Researcher: The target is an HTH gntR-type domain-containing protein from Alphaproteobacteria: MAEPTSETYRIYATLPAQIAVRIGQAIVDGEFAPGEKLREVDLASRFGVSRASVREALRSVEREGLVTILPQRGAQVTALSAPEVQDVFDIRASLMGLVCHRFTTSATPQMRQQLDRLLKELRAARDDGEAYSRASLAISEFCVRNVGSRRLADLVLSFARQTARYNRLSFASAERRRQSLANWRGLVAAVTGGDAPEAERLARQLVLDTRDTALKMLADEKG

The starting design is a 63-residue minibinder: LKFNLDPDLLSPSEKIAYIFFFDEFQEEKKEANFGDEEERQAFEKEFQEEYDDMEEAFKRNRR

A model of the two together, with the target as the first chain:
């Protein structure tokens, strides 16, 4: 073992797993629209790999809920209905509430300090929707990845990916960014004060505010 | 900068939020180099708007 301690152990995913990560990220980033067909030939050409590898990758992305594979119609980006959007956001809200509750009870002074730095970065991004979206994701992911439960973190991140489109689009609105920043200031204060029930309540509210925006976007798309 | 705070009405986490906000405002004010009165008023207006956003959010979240 030449270098186990200066670098994290290198665990290489299979080729299909690496392709699945790339497809999933492209969906999250909005490169593929909801309902868009994902043709194996096109993806194989795009990533420079075999169709078999793409097919296996698409099944993996389907298990994450980002792709729907229909009999005899192939794969497409999942398009959530309004009830499904509500269901996914309601689950996200409960899980994020649990994350912030447990984060608050286990937070070290160093974790609270990092949270404060991320809040300052969020405020610094307040006038740029894309920058704000990235900063908002960073502070959320910090809490999730530091909750001390891999199962909980994996679950939250999976559901968050399914609705990432709405999070990103909502922050095009300056009013939504201001509301979001004000709510994050309250949540970080609850964490700093050790108030786990309040942190849980505010974390749920942050997610439910985005849900309400998402449902409005879906209503406007049909009108 | 006008803050309408009654400590008896604030929860512990709300008190912490306002303390951090006021510290941030004072810190940035000390580091600012305003070229004229207009720049100073714009700075204070921005922080006033953020305070108002916090107060609105906290009132909404209590319901």
């Amino acid at each position: 073992m030449a270098e186990p301690t200066s670098e994290t152990y290198r665990i290489y995913a299979t080729l299909p797993a690496q392709i699945a990560v790339r497809i999933g990220q492209a969906i999250v980033d909005g490169e593929f629209a909801p309902g868009e067909k994902l043709r194996e030939v096109d993806l194989a050409s795009r990533f420079g790999v075999s169709r078999a590898s793409v097919r296996e990758a698409l099944r993996s992305v389907e298990r994450e809920g980002l792709v729907t594979i229909l009999p005899q119609r192939g794969a497409q980006v999942t398009a959530l209905s309004a009830p499904e959007v509500q269901d996914v956001f309601d689950i996200r809200a409960s899980l994020m509430g649990l994350v912030c509750h447990r984060f608050t009870t286990s937070a070290t002074p160093q974790m609270r300090q990092q949270l404060d730095r991320l809040l300052k970065e969020l405020r610094a991004a307040r006038d740029d929707g894309e920058a704000y979206s990235r900063a908002s994701l960073a502070i959320s992911e910090f809490c999730v990845r530091n909750v001390g439960s891999r199962r909980l973190a994996d679950l939250v991140l999976s559901f968050a990916r399914q609705t990432a489109r709405y999070n990103r689009l909502s922050f095009a609105s300056a009013e939504r960014r201001r509301q979001s920043l004000a709510n994050w200031r309250g949540l970080v204060a609850a964490v700093t004060g050790g108030d786990a029930p309040e942190a849980e309540r505010l974390a749920r509210q942050l997610v439910l505010d985005t849900r309400d925006t998402a449902l409005k976007m879906l209503a406007d798309e049909k009108g | 900068l006008k803050f309408n705070l009654d400590p008896d009405l604030l929860s512990p986490s709300e008190k912490i939020a306002y303390i951090f906000f006021f510290d941030e405002f004072q810190e940035e004010k000390k580091e600012a180099n305003f070229g004229d009165e207009e720049e100073r008023q714009a700075f204070e207006k921005e922080f006033q708007e953020e305070y108002d956003d916090m107060e609105e959010a906290f009132k909404r979240n209590r319901r």

Where do they meet?

Modeller: The structures are predicted, and every statement about binding is inferred from them, with nothing measured. The binder's two helices lie across a mostly helical site, whose residues are all numbered above 100. Binder E24, E28, E46, E50 and D53 face target arginines R123, R126, R178 and R185. Binder I16 and F58 cover small target residues, including G186, A189 and T192.

Researcher: What does E28M/E50P/R60K do?

Modeller: The original residues form salt bridges with the target: E28 with R123, E50 with R123, R126 and R185, and R60 with D209. The variant ranks far worse and has no reliable pose. Lost charge pairing and a proline inside helix 2 are plausible causes, though their effects cannot be separated.

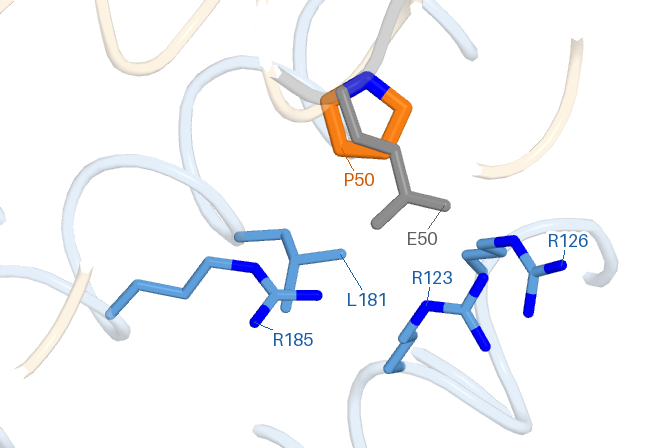
E50P is laid onto the earlier pose near target R123, R126, L181 and R185, with the old side chain gray, the new orange and target residues blue. The close-ups each come from a single predicted structure, whose polar contacts are dashed; some don't hold up in repeat predictions, and the text doesn't count them.

Researcher: And L1M?

Modeller: Binder L1 sits in a loop without lasting target contact. The substitution is predicted to be neutral. Methionine stays clear of the target too, which probably explains it.

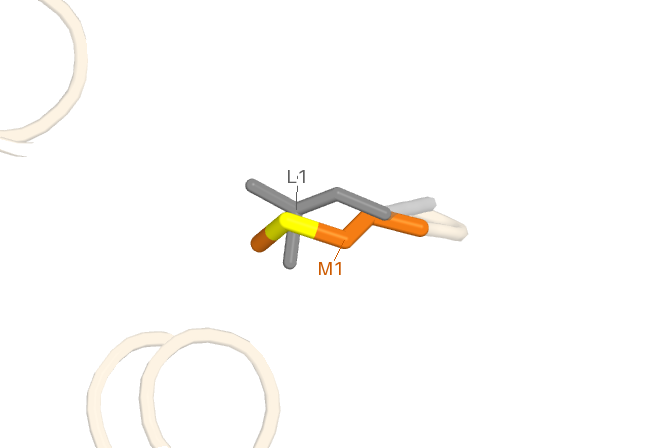
L1M is shown with no target residue close enough to draw.

Researcher: What about E24I/E46D/F58N?

Modeller: Binder E24 pairs with target R123 and R185, E46 pairs with R126 close to D127, and F58 rests against G186. This is a far poorer predicted binder, and its placement is uncertain. Removing one acid, shortening another and losing an aromatic ring could each contribute.

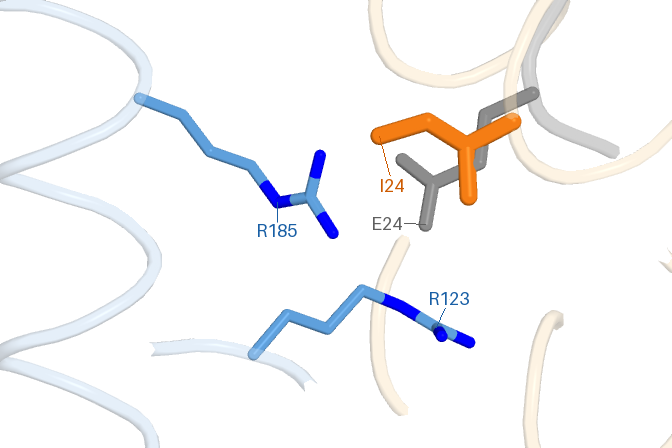
E24I is shown with target R123 and R185.

Researcher: How does N61S fare?

Modeller: N61, in binder helix 2, hydrogen-bonds to target N183, has a backbone hydrogen bond with R201 and leans on L202. The step ranks worse. Serine keeps only the backbone bond, presumably being too short to reach the other partners.

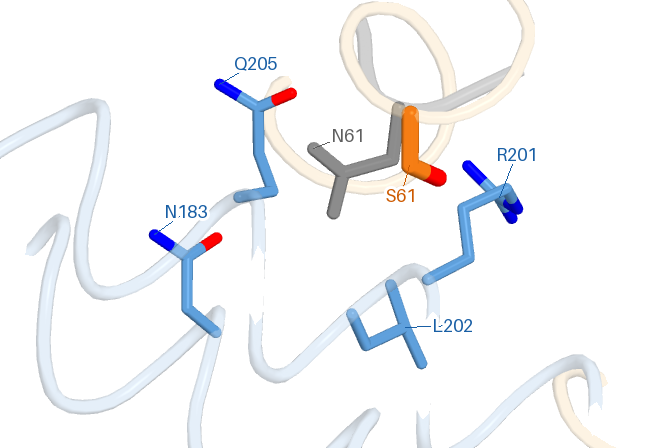
N61S is shown among target N183, R201, L202 and Q205.

Researcher: What happens with F20A?

Modeller: F20, in binder helix 1, lies against target T192. The substitution is predicted to be beneficial, giving the best design so far. Alanine makes no steady target contact, so the contacts do not explain the gain. Its preference for helices may help.

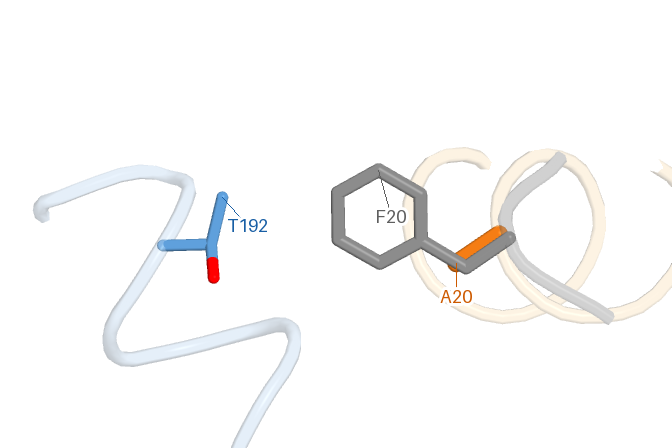
F20A is shown beside target T192.

Researcher: With A20 in place, what of F47W/K59E/N61S?

Modeller: Binder F47 lies against target R123, K59 has no regular partner, and N61 still meets N183, R201 and L202. The variant ranks about the same and is not kept. W47 stays against R123, E59 remains free, and S61 adds a hydrogen bond to R201 alongside the backbone one. Binder R60 regains its bridge to target D209, while E24 and E28 lose theirs to R123. Gains and losses may cancel.

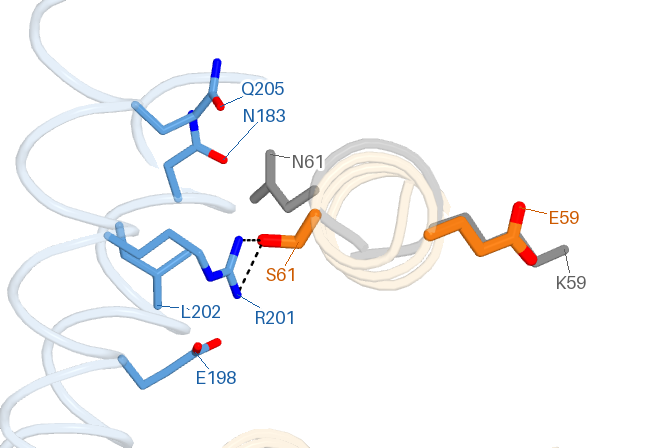
N61S and K59E are shown with target N183, E198, R201, L202 and Q205.

Researcher: And S13I/E46M/F47M/N61F?

Modeller: Binder S13 touches target A190, E46 pairs with R126, F47 covers R123, and N61 hydrogen-bonds to N183 and R201. The combination is predicted to be strongly deleterious, with no dependable pose. Trading polar partners for hydrophobic side chains may be responsible, but no single substitution can be blamed.

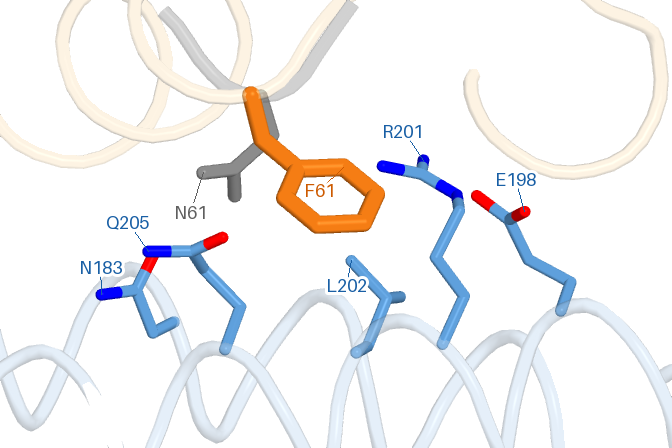
N61F is overlaid on the earlier pose near target N183, R201 and L202.

Researcher: What does S11T/F47W/A57L do?

Modeller: Binder S11 is a loop residue off the interface, F47 lies against target R123, and A57 only grazes A182 and N183. This is a better predicted binder and becomes the best design so far. T11 stays free, W47 keeps the R123 contact, and L57 settles against N183 and L202. Binder R60 gains contact with target Q205 and a bridge to D209. Binder N61 trades its earlier hydrogen bonds for a different one to R201, and E24 loses its bridge to R123. Leucine plausibly fills space that alanine leaves empty, although this step does not isolate it.

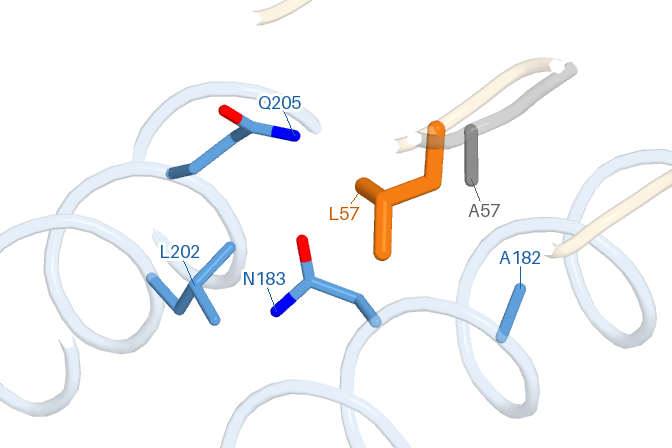
A57L is shown with target A182, N183, L202 and Q205.

Researcher: From there, how about S13D/E27W/F58R?

Modeller: Binder S13 now hydrogen-bonds to target D195, E27 brushes K120, and F58 covers G186. The step ranks far worse, and the binder cannot be placed with confidence. Aspartate could repel D195, and arginine may be a poor replacement for a flat ring over glycine.

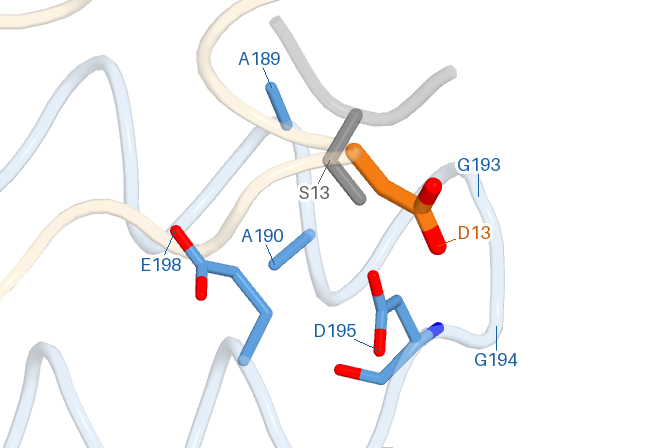
S13D is overlaid on the earlier pose near target A190, D195 and E198.

Researcher: And D23K?

Modeller: D23, in binder helix 1, has no persistent target partner. Reversing its charge is predicted to be harmless, but is not carried forward. Lysine finds no partner either. Binder M54, L57 and F58 lose contact with target R185, L202 and G186 respectively, at no evident cost.

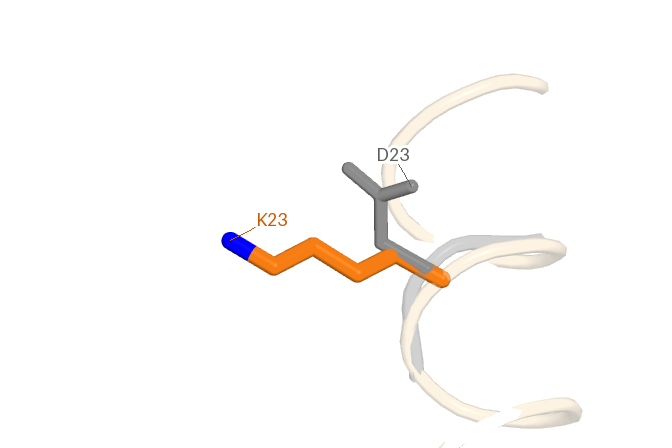
D23K is shown without any target residue in drawing range.

Researcher: What about I16T/E50I/L57F?

Modeller: Binder I16 rests on target A189 and T192, E50 bridges R123, R126 and R185, and L57 meets N183 and L202. The result is a much poorer predicted binder with no trustworthy pose. Losing the acid is a likely cause, though a polar residue at 16 or a bulkier one at 57 may also matter.

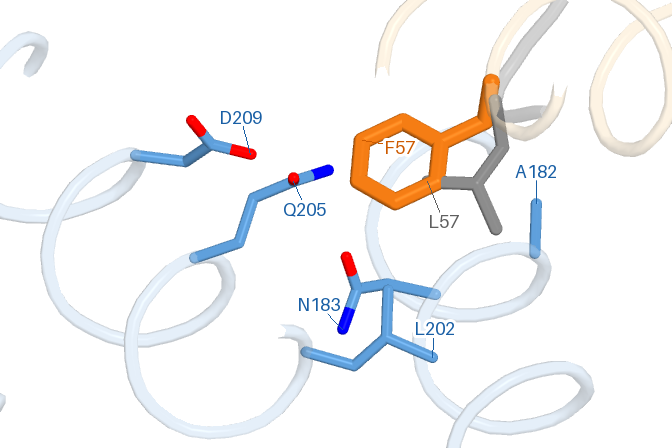
L57F is overlaid on the earlier pose near target N183, L202 and Q205.

Researcher: What does E50Y do alone?

Modeller: Besides forming those salt bridges, binder E50 lies along target R123. The substitution is predicted to be very harmful, leaving the pose unresolved. Tyrosine cannot offset the clustered positive charge. A need for an acid here would also fit the proline and isoleucine variants.

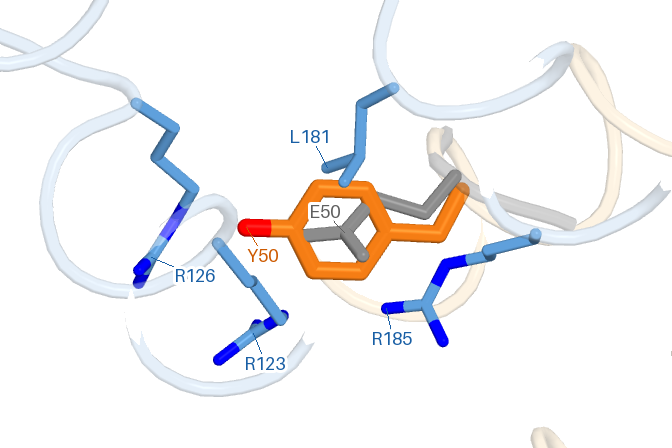
E50Y is overlaid on the earlier pose among target R123, R126, L181 and R185.

Researcher: And F22L?

Modeller: Binder F22 is in helix 1, without sustained target contact. The variant ranks about the same and is set aside. Leucine also stays off the target, which probably explains the tolerance, although the same contacts lapse as with D23K.

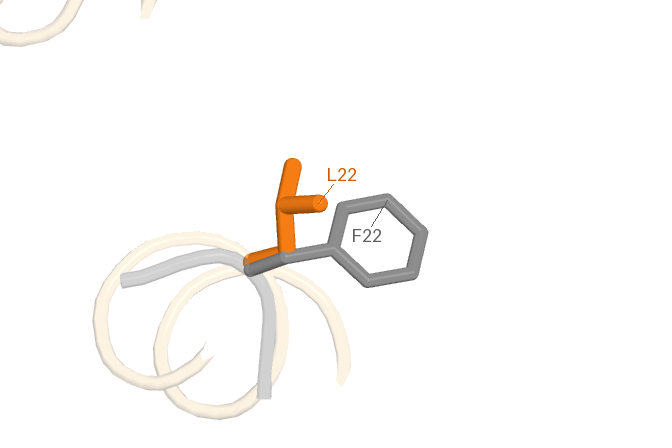
F22L is shown with no target residue near enough to include.

Researcher: How does N61S fare in this background?

Modeller: Binder N61 now touches and hydrogen-bonds to target R201. Here the substitution is predicted to be neutral, and it is not kept. Serine only skims R201. Asparagine no longer engages N183 or L202, which binder L57 now covers, so shortening it probably costs less than in the starting design.

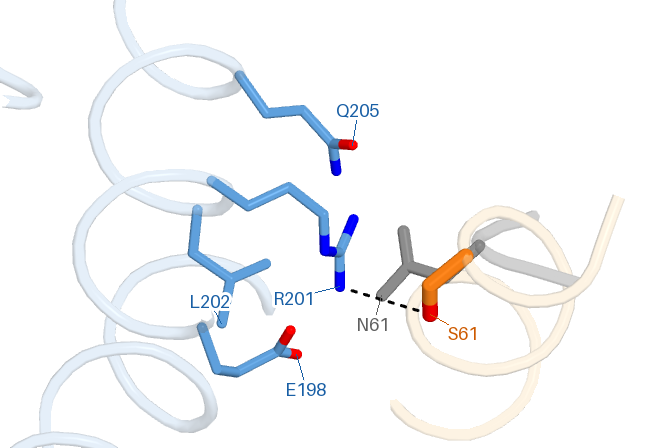
N61S is shown with target E198, R201, L202 and Q205.

Researcher: What about I16W?

Modeller: Binder I16 sits against target A189 and T192. The step ranks worse. Tryptophan keeps both partners, while binder S13 presses against target D195 and F58 leaves G186. The large ring may shift the binder, but the contacts do not settle this, since G186 contact also disappears in neutral steps.

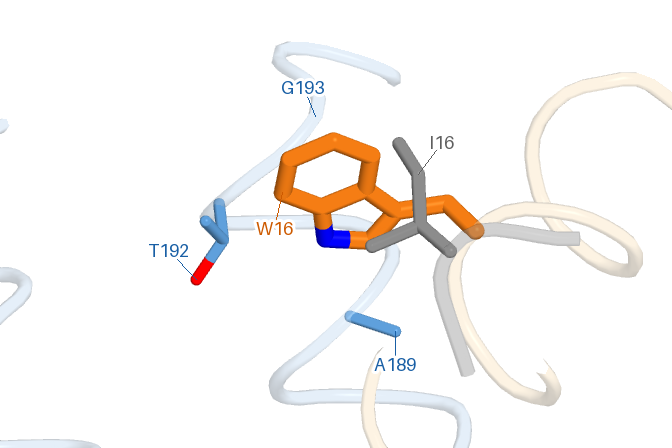
I16W is shown beside target A189, T192 and G193.

Researcher: And D23K/E24Q/M54L/N61S?

Modeller: Binder D23 is free, E24 forms a salt bridge with target R185, M54 lies against R185, and N61 engages R201. Together the substitutions are predicted to be helpful and are kept. K23 remains free, Q24 hydrogen-bonds to R185, L54 lightly contacts A182, R185 and G186, and S61 grazes R201. These contacts offer no clear explanation. D23K and N61S are each neutral alone, which suggests E24Q, M54L or a combined effect.

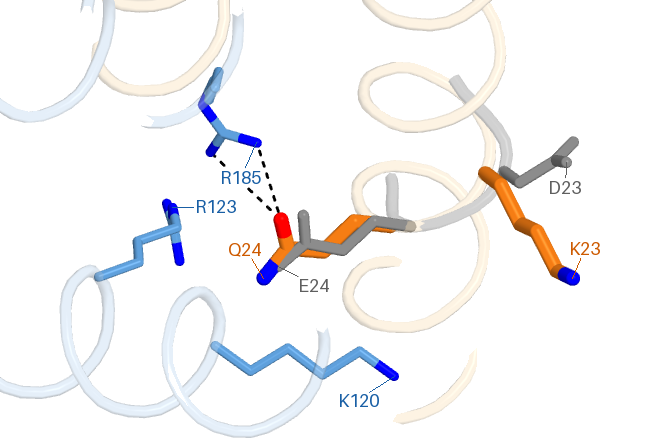
E24Q and D23K are shown with target K120, R123 and R185.

Researcher: Which design is best overall?

Modeller: The one carrying S11T/F20A/D23K/E24Q/F47W/M54L/A57L/N61S ranks far better than the start and has a confidently predicted interface: LKFNLDPDLLTPSEKIAYIAFFKQFQEEKKEANFGDEEERQAFEKEWQEEYDDLEELFKRSRR

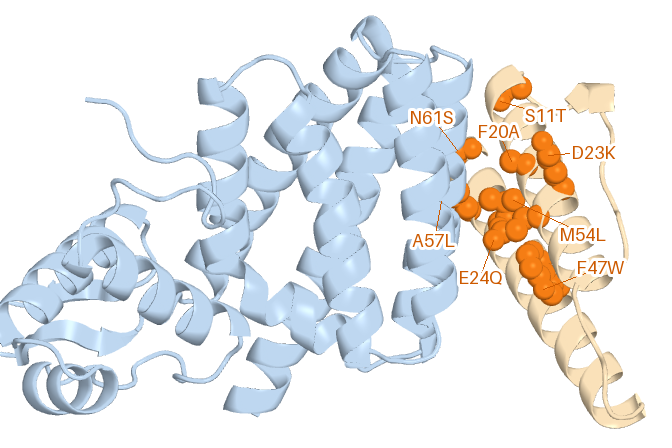
The final complex shows the target in pale blue and the binder in pale orange, with side chains changed from the start as orange spheres.

Researcher: What does this target want from a binder?

Modeller: The predictions favor acids facing its arginines. The clearest case is binder E50, between target R123, R126 and R185. Around it, E28 pairs with R123, E46 with R123 and R126, and D53 with R178, while neutral Q24 suffices beside R185. Binder R60 supplies a positive partner for target D209.

They also favor hydrophobic side chains that fit the surface: binder I16 on target A189 and T192, L57 on N183 and L202, and the rings of F21, W47 and F58 on R185, R123 and G186 respectively. Alanine is preferred to phenylalanine at binder position 20, and serine is tolerated at 61 in the designs with L57. The predictions argue against tryptophan at 16, against stripping several polar contacts at once, and above all against removing the charge at 50.